# Stepwise Redesign of a Nanobody Against a TipAS Domain Protein

The target is a TipAS antibiotic-recognition domain-containing protein from Lachnospiraceae.

Target sequence: MKNGKKHYIKTVSSEEMQKGYAKVVEWYGGKEQFLSVANNPISKEAAESYNQQFDNLLYKLAAKKVCSPDSSEVRELVSEYGFLMKQLSQIKKEHGLMVAQAQYYRNEKIKPMIDEKYGNGTAEFFAQAFEAFYKDK

Starting nanobody, numbered sequentially along the chain: EVQLVESGGGLVQAGGSLRLFCAASGFSENYLATAWLRQAPGKRREWVALIFEDGATLYADSVKDRFTISRDNAKNTVSLQMNSLKPEDTAIYFCARATRRGIFLWGQGTQVTVSS

Backbone model:
């Protein structure tokens, strides 16, 4: 029997671990932060409740589209969102996740869905608001 | 709302193999990765493996080189191939998503029992 799966699996696992660790650092700020979150998963019911709280904040933020994305009213709502993320998800640093969320709102498949839910131009406004707050942090 | 349903659990002898599946249904949400976690009787829930949107993977040390996580985006499924199973792998296995808001569990889990 010639080359089995053993060599490929070993090589891919090493490279996949490096890529996975890089993603963990990018989004969660480190392995320890990720393990803290992963070892304390919430129930489906709690997750649904948290998602409603986040969605309520996004509705409030959407109502401020006439404001600058860097205005004090907008910054306060973004700060509340980040604080809620830290508190409910038990993460220490939300910066990576919030920046990733801003890029998600600019995804061409996602942007129309956000705008349908929250109003025209809202996805870009969210992205700008999150970036404005977290670029200086 | 995305619903995740685990399947493929069962009874297997030590040294054997089993493949778990996680099927997603409903509206697709913003997510970072799909995860497998497990909980053995009397123990804390622990993560097992993750697969990210771009295909990158991460494994717990206890399952590295024995388990393989993979994804089929066309079928919106994630699977966990478990080889060289040991009695200490006995647990309820849960599928979950790591989202841009944290990690969530979505199902009741599937039982894996490894007899000696």
């Amino acid at each position: 029997m010639k080359n089995g799966k053993k060599h490929y699996i070993k090589t891919v696992s090493s490279e996949e671990m490096q890529k996975g660790y890089a993603k963990v650092v990018e989004w969660y700020g480190g392995k320890e932060q990720f393990l803290s979150v992963a070892n304390n998963p919430i129930s489906k019911e709690a997750a649904e409740s948290y998602n409603q709280q986040f969605d309520n904040l996004l509705y409030k933020l959407a109502a401020k589209k006439v404001c600058s994305p860097d205005s004090s009213e907008v910054r306060e709502l973004v700060s509340e969102y980040g604080f809620l993320m830290k508190q409910l998800s038990q993460i220490k640093k939300e910066h990576g996740l919030m920046v990733a969320q801003a890029q998600y709102y600019r995804n061409e498949k996602i942007k129309p869905m956000i705008d349908e839910k929250y109003g025209n131009g809202t996805a870009e406004f969210f992205a700008q608001a999150f970036e404005a707050f977290y670029k200086d942090k | 709302e995305v619903q995740l349903v685990e399947s493929g659990g069962g009874l297997v002898q030590a040294g054997g193999s089993l493949r778990l599946f996680c099927a997603a249904s409903g509206f697709s949400e913003n997510y970072l990765a799909t995860a497998w976690l497990r909980q053995a009787p009397g123990k804390r829930r622990e993560w097992v493996a993750l697969i990210f949107e771009d295909g990158a993977t991460l494994y717990a040390d206890s399952v590295k080189d024995r388990f393989t996580i993979s994804r089929d985006n066309a079928k919106n499924t994630v699977s966990l191939q478990m080889n060289s199973l040991k009695p200490e792998d006995t647990a309820i296995y849960f599928c979950a998503r790591a989202t841009r808001r944290g990690i969530f569990l979505w199902g009741q889990g599937t039982q894996v029992t490894v007899s000696s």

Every structure described here, and every gain, loss or lack of change, is a computed estimate and not a laboratory measurement.

1. The first edit was F27M, in CDR1 of the binder. Phe27 had no steady contact with the target. Relative to the running best, here the starting design, F27M was predicted to make the interaction with the target neither stronger nor weaker, and it was not carried forward. Met27 also found no steady partner, and the one contact lost lay elsewhere, between the binder's Leu105 and the target's Pro41. Exchanging one hydrophobic side chain for another where neither is engaged would be expected to matter little.

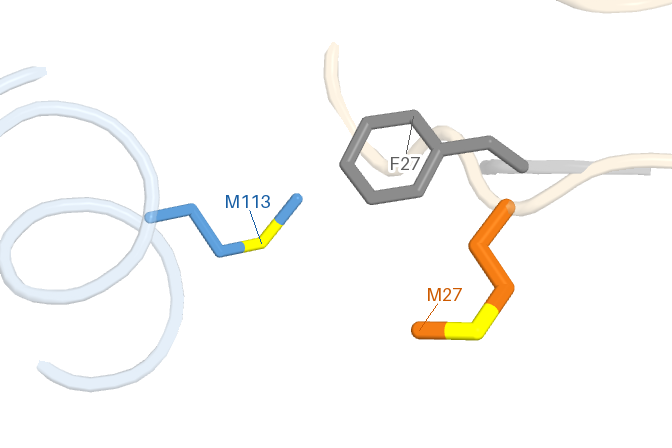
Close-up of F27M, with the old side chain in gray, the new one in orange and the target's Met113 in blue. These views use one predicted model apiece and draw its polar contacts as dashes; the text follows the consensus of the predictions, so the two can differ.

2. The next edit was F52R, in CDR2. Phe52 lay against Gly20 and Lys23 of the target. If the binder underwent F52R, its complex with the target was predicted to form far less readily, so the starting design remained the running best. Arg52 could not be placed with confidence. A likely reason is charge: the edit replaced an aromatic ring with a positive group in a region where the target already presents Lys23.

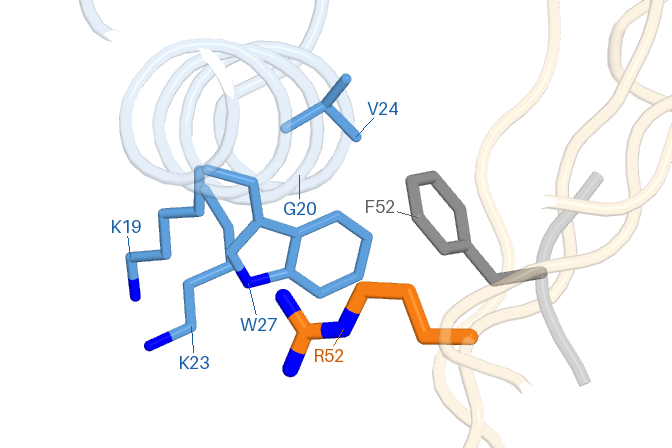
Close-up of F52R with the target's Lys19, Gly20, Lys23, Val24 and Trp27.

3. The edit F104H fell in CDR3, where Phe104 packed against the target's Ile42 and Ala47. In the F104H variant, the binder's predicted hold on the target was essentially unchanged, and the running best stayed as it was. His104 kept both contacts and added Leu88. Elsewhere, Phe52 reached Trp27 and Leu58 reached Tyr21 and Phe34, while Asn30 lost Tyr104, Phe52 lost Gly20, and Arg101 lost a hydrogen bond from its backbone to Ser89. Histidine is also a flat aromatic ring, which may be why it could stand in for phenylalanine here.

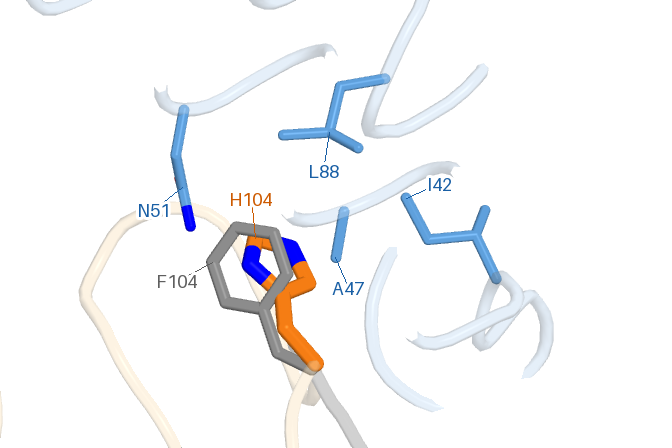
Close-up of F104H with the target's Ile42, Ala47, Asn51 and Leu88.

4. The edit A33L enlarged a small CDR1 side chain that had no steady contact with the target. Set against the running best, A33L was predicted to be better, and it was carried forward as the new running best. Leu33 now packed on the target's Phe34. The modelled pose also shifted: Trp47 gained Lys31, Phe52 gained Trp27 and Leu58 gained Tyr21, while Leu32 lost Tyr28, Trp47 lost Ala38 and Arg100 lost Trp27. The larger hydrophobic side chain probably helped by covering the ring of Phe34, although the shift in pose may have contributed.

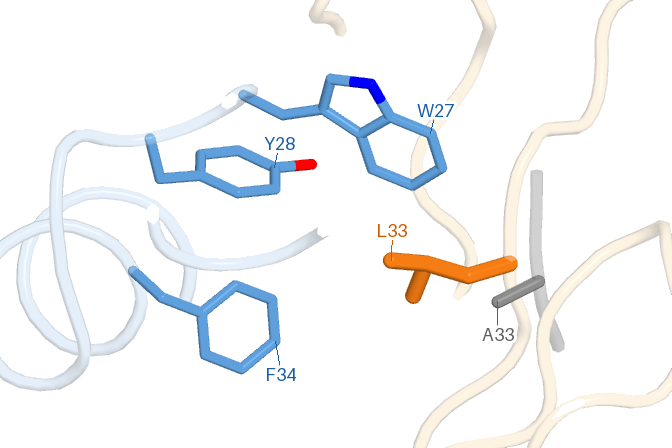
Close-up of A33L with the target's Trp27, Tyr28 and Phe34.

5. The edit L58M was made in CDR2, where Leu58 packed on the target's Met17, Gly20 and Tyr21. Looking at L58M, the predicted binding verdict was unfavorable, and the A33L design was retained. Met58 kept Gly20 and Tyr21, gave up Met17, and gained Val24 and Lys31. The neighboring Thr57 gained a backbone-to-backbone hydrogen bond with Glu16. In CDR3, however, the side chain of Arg101 lost hydrogen bonds to the backbone of Asn51 and to Tyr81. Those lost polar contacts may account for the decline, since methionine itself touched no fewer residues than leucine had.

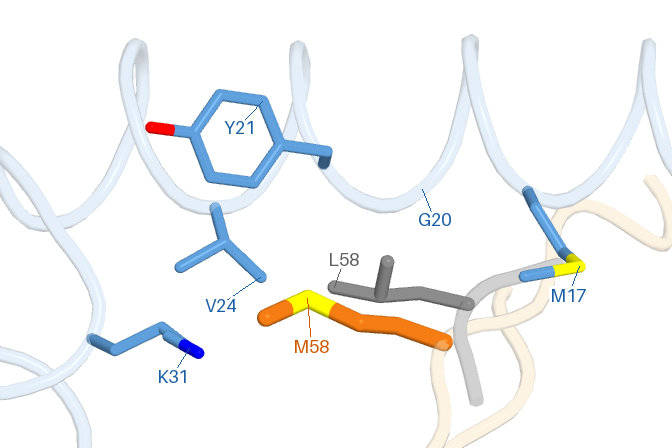
Close-up of L58M with the target's Met17, Gly20, Tyr21, Val24 and Lys31.

6. The edit F52L returned to position 52, where Phe52 now packed on the target's Gly20, Lys23, Val24 and Trp27. With F52L in place, the target was predicted to be engaged worse than by the running best, which therefore did not change. Leu52 kept Gly20, Lys23 and Trp27 but lost Val24, and Tyr59 lost Met17. Leucine is hydrophobic but smaller than phenylalanine and not aromatic, so it probably covered this surface less fully.

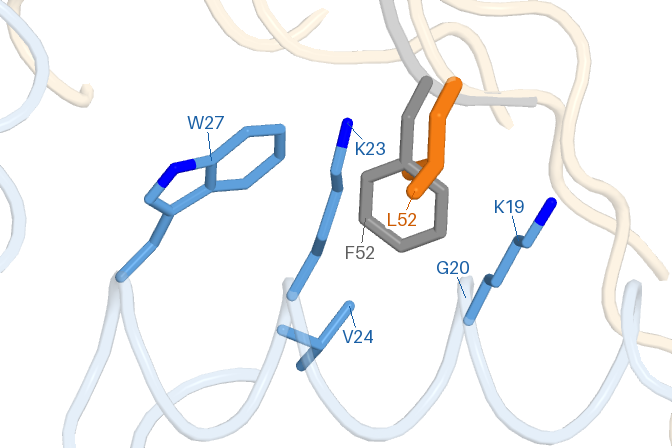
Close-up of F52L with the target's Lys19, Gly20, Lys23, Val24 and Trp27.

7. The edit G102R placed a long, charged side chain in CDR3, where Gly102 had made only slight contact with the target's Ser89 and Leu97. Relative to the running best, G102R was predicted to make the interaction with the target much weaker, and it was set aside. Arg102 packed on Trp27 and Tyr28, so the loss did not come from a lack of contacts. More likely, the interface had little room for a bulky side chain at a position that had carried none.

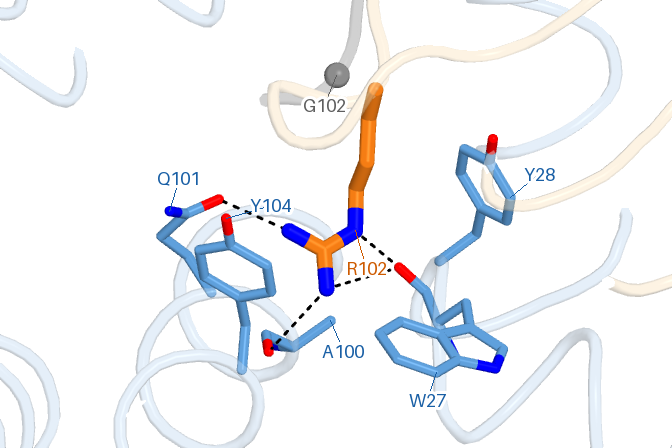
Close-up of G102R, the old binder laid onto the new pose, with the target's Trp27, Tyr28, Ala100, Gln101 and Tyr104.

8. The edit D54M was made in CDR2, where Asp54 formed salt bridges with the target's Lys19 and Lys23. If the binder underwent D54M, its complex with the target was predicted to form far less readily, and the running best was kept. Met54 had no confidently modelled position. Methionine carries no charge and cannot form a salt bridge with either lysine, which probably explains much of the loss.

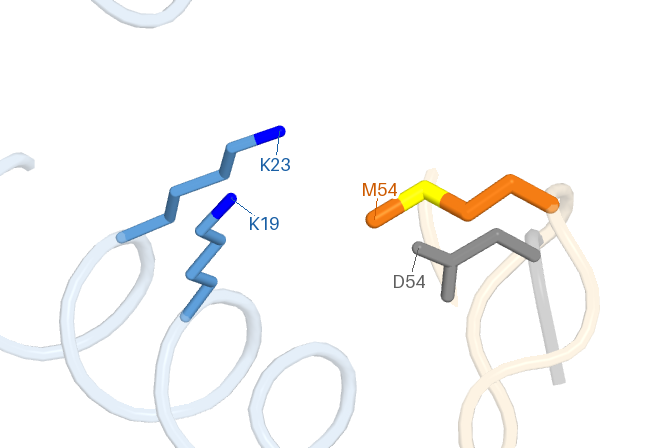
Close-up of D54M with the target's Lys19 and Lys23.

9. The edit D54E tested the same position with the negative charge retained, starting again from Asp54 and its salt bridges to Lys19 and Lys23. In the D54E variant, the binder's predicted hold on the target was weaker, and the running best stood. Glu54 kept the salt bridge with Lys23 and packed against it, but no longer engaged Lys19. The longer side chain appears to have suited the pair of lysines less well than aspartate did.

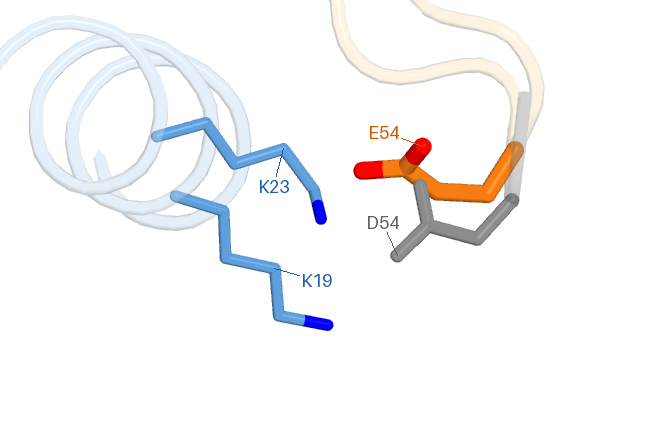
Close-up of D54E with the target's Lys19 and Lys23.

10. Three edits were made together: L32F+L33W+G102N. Before them, Leu32 packed on the target's Trp27, Leu33 packed on Phe34, and Gly102 lightly met Ser89 and Leu97. Set against the running best, the combination was predicted to be far worse, and it was not carried forward. Phe32 packed on Trp27, Leu97 and Ala100; Trp33 packed on Trp27 and Phe34 and hydrogen-bonded to Tyr28; and Asn102 packed on and hydrogen-bonded to Ser89. Only Phe104's contact with Phe34 was lost. The contacts do not explain so large a decline. Added bulk is a possible cause, but the three edits cannot be separated.

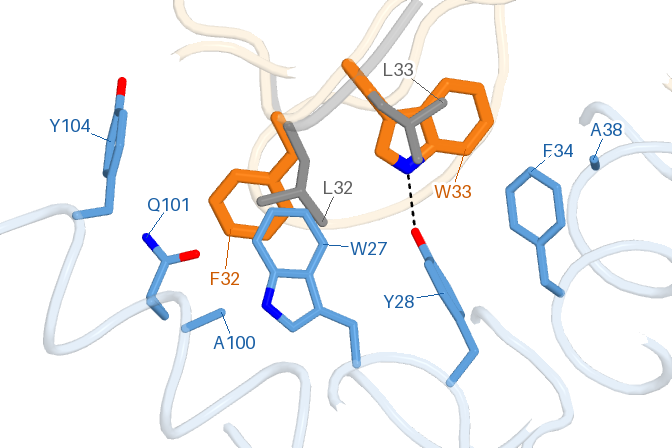
Close-up of L32F and L33W with the target's Trp27, Tyr28, Phe34, Ala38, Ala100, Gln101 and Tyr104.

11. The edit T57I was made in CDR2, where Thr57 only grazed the target's Val12, Glu16, Met17 and Gly20. Looking at T57I, the predicted binding verdict was favorable, and the design carrying A33L+T57I became the running best. Ile57 itself made only light contact, with Glu16 and Met17. The larger change was in the framework, where Arg44 gained a salt bridge with Glu32 and packed on Leu35 and Asn39, while Leu33 lost Phe34. The new salt bridge may explain the gain better than isoleucine's own contacts do.

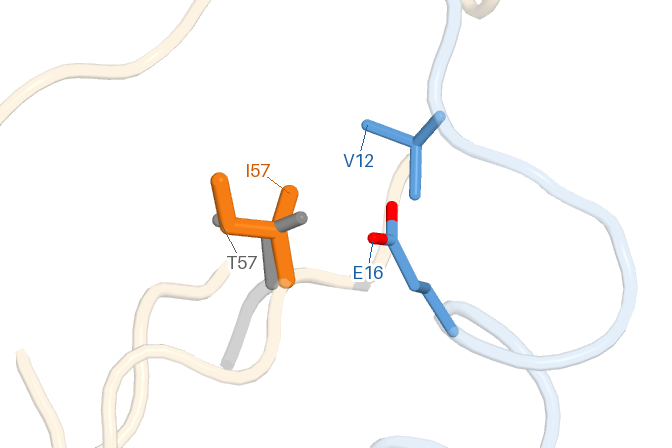
Close-up of T57I with the target's Val12 and Glu16.

12. The next set was N30Q+E53R+G102D. Asn30 packed on the target's Tyr104 and hydrogen-bonded to it through its backbone, Glu53 had no steady contact, and Gly102 lightly met Ser89 and Ile91. With the three edits in place, the target was predicted to be engaged far worse than by the running best, which was kept. None of the new side chains could be placed with confidence, so the model offers no contact-level explanation, and no single edit can be blamed.

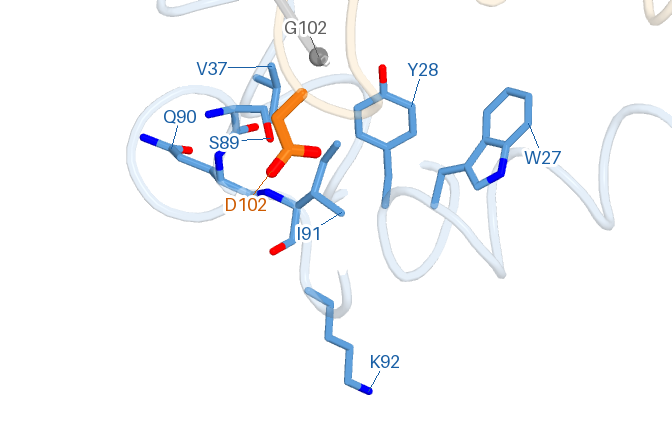
Close-up of G102D, the variant laid onto the earlier design's pose, with the target's Trp27, Tyr28, Val37, Ser89, Gln90, Ile91 and Lys92.

13. The set L32V+F52L+R100L followed. Leu32 packed on the target's Trp27 and Leu97, Phe52 on Gly20, Lys23 and Trp27, and Arg100 on Gln101 and Tyr104. Relative to the running best, the combination was predicted to make the interaction with the target much weaker, and it was dropped. Val32 kept only Trp27, Leu52 lost Gly20, and Leu100 kept both partners and added Ala100. The pose shifted: Leu33 regained Phe34, Trp47 gained Leu35 and Thr68 gained Lys10, but Arg44 lost its salt bridge with Glu32 and its packing on Leu35 and Asn39. F52L had been unfavorable alone in an earlier background, so it may have contributed here, though its share is unknown.

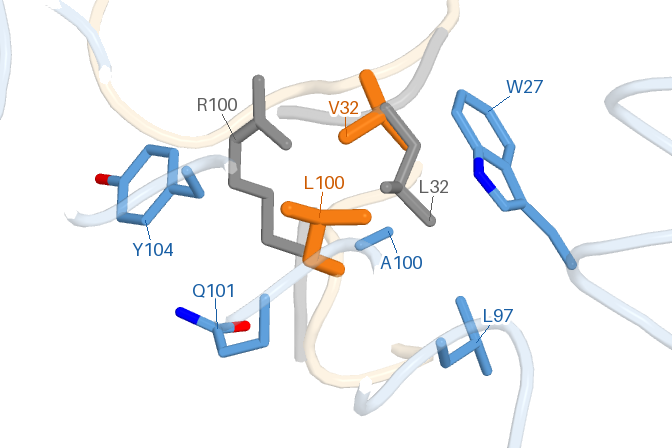
Close-up of R100L and L32V with the target's Trp27, Leu97, Ala100, Gln101 and Tyr104.

14. The set T34S+A56T+A98L changed three residues with little role at the interface: Thr34 had no steady contact, Ala56 only grazed the target's Gly20 and Lys23, and Ala98 only grazed Tyr28. If the binder underwent these edits, its complex with the target was predicted to form more readily, and all three were carried forward into a new running best. Ser34 remained without contact, Thr56 packed on Lys19 and Lys23, and Leu98 lightly met Trp27, Tyr28 and Ile91. Leu33 regained Phe34, and Gly102 formed a backbone-to-backbone hydrogen bond with Ser89. Against this, Phe52 lost Gly20, Arg101 lost its hydrogen bond to Tyr81, and Phe104 lost Tyr28. The firmer packing of Thr56 may have helped, but the edits were not tested apart.

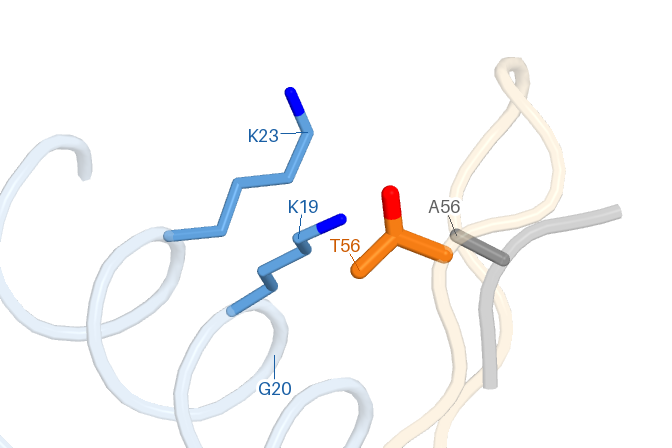
Close-up of A56T with the target's Lys19, Gly20 and Lys23.

15. The set L32F+I57E+Y59Q was made next. Leu32 packed on the target's Trp27 and Leu97, Ile57 on Val12, and Tyr59 on Val12 and Met17. In this variant, the binder's predicted hold on the target was weaker, and the running best was unchanged. Phe32 added Met85 to its partners, and Gln59 kept both of its own. Glu57 packed on Lys10 and Val12 and formed a salt bridge with Lys10, but its negative charge also lay near that of Glu16, to which its backbone hydrogen-bonded. Elsewhere, Glu29 gained Ile110, Phe52 gained Gly20, and Arg100's side chain hydrogen-bonded to the backbone of Ala100, while Arg44 lost Leu35, Thr56 lost Lys23, and Gly102 lost its hydrogen bond with Ser89. Repulsion between Glu57 and Glu16 is one possible cause among several.

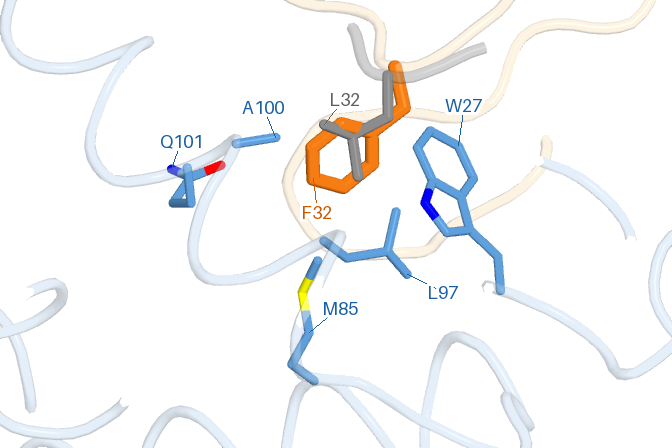
Close-up of L32F with the target's Trp27, Met85, Leu97, Ala100 and Gln101.

The overall best was therefore the design from step 14, carrying A33L+T34S+A56T+T57I+A98L, which was predicted to bind far better than the starting nanobody.

Final nanobody: EVQLVESGGGLVQAGGSLRLFCAASGFSENYLLSAWLRQAPGKRREWVALIFEDGTILYADSVKDRFTISRDNAKNTVSLQMNSLKPEDTAIYFCARLTRRGIFLWGQGTQVTVSS

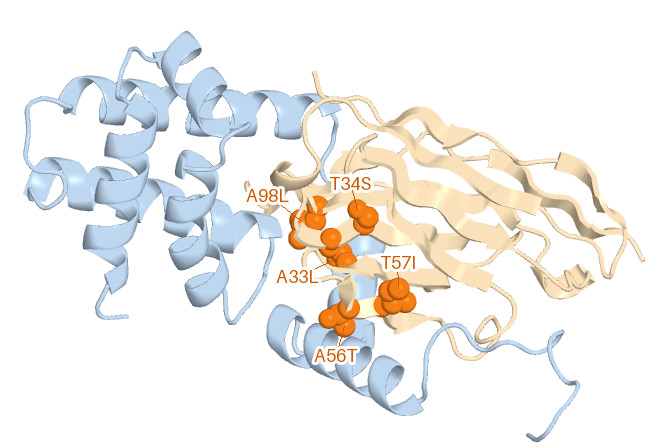
The whole final complex, with the target in pale blue, the binder in pale orange and the side chains that differ from the start as orange spheres.

**What this target wants from a binder**

The predictions favor a binder that pairs hydrophobic packing with well-placed charge. At position 52 they favor a large aromatic side chain beside the target's Lys23 and Trp27: leucine was worse and arginine far worse. At position 54 they favor aspartate, facing Lys19 and Lys23; glutamate was worse, and uncharged methionine far worse. At position 33 leucine, which can cover Phe34, was preferred to alanine, while tryptophan was tried only within an unfavorable set. Leucine was also preferred to methionine at position 58.

Position 102 is best left as glycine. Arginine there was far worse alone, and asparagine and aspartate each appeared in sets that were far worse. At position 57 isoleucine was preferred to threonine, while glutamate, near Glu16, belonged to an unfavorable set. Threonine at position 56 arrived with a favorable set, so its own value is unproven. Positions 27 and 104 tolerated the single substitutions tried.

Two arginines were never edited, so their importance is only inferred: Arg101, which meets Asn51 and Asp55, and Arg44, which meets Glu32. The predictions advise against placing positive charge beside Lys19 and Lys23, removing the negative charge that faces them, or adding a side chain at position 102.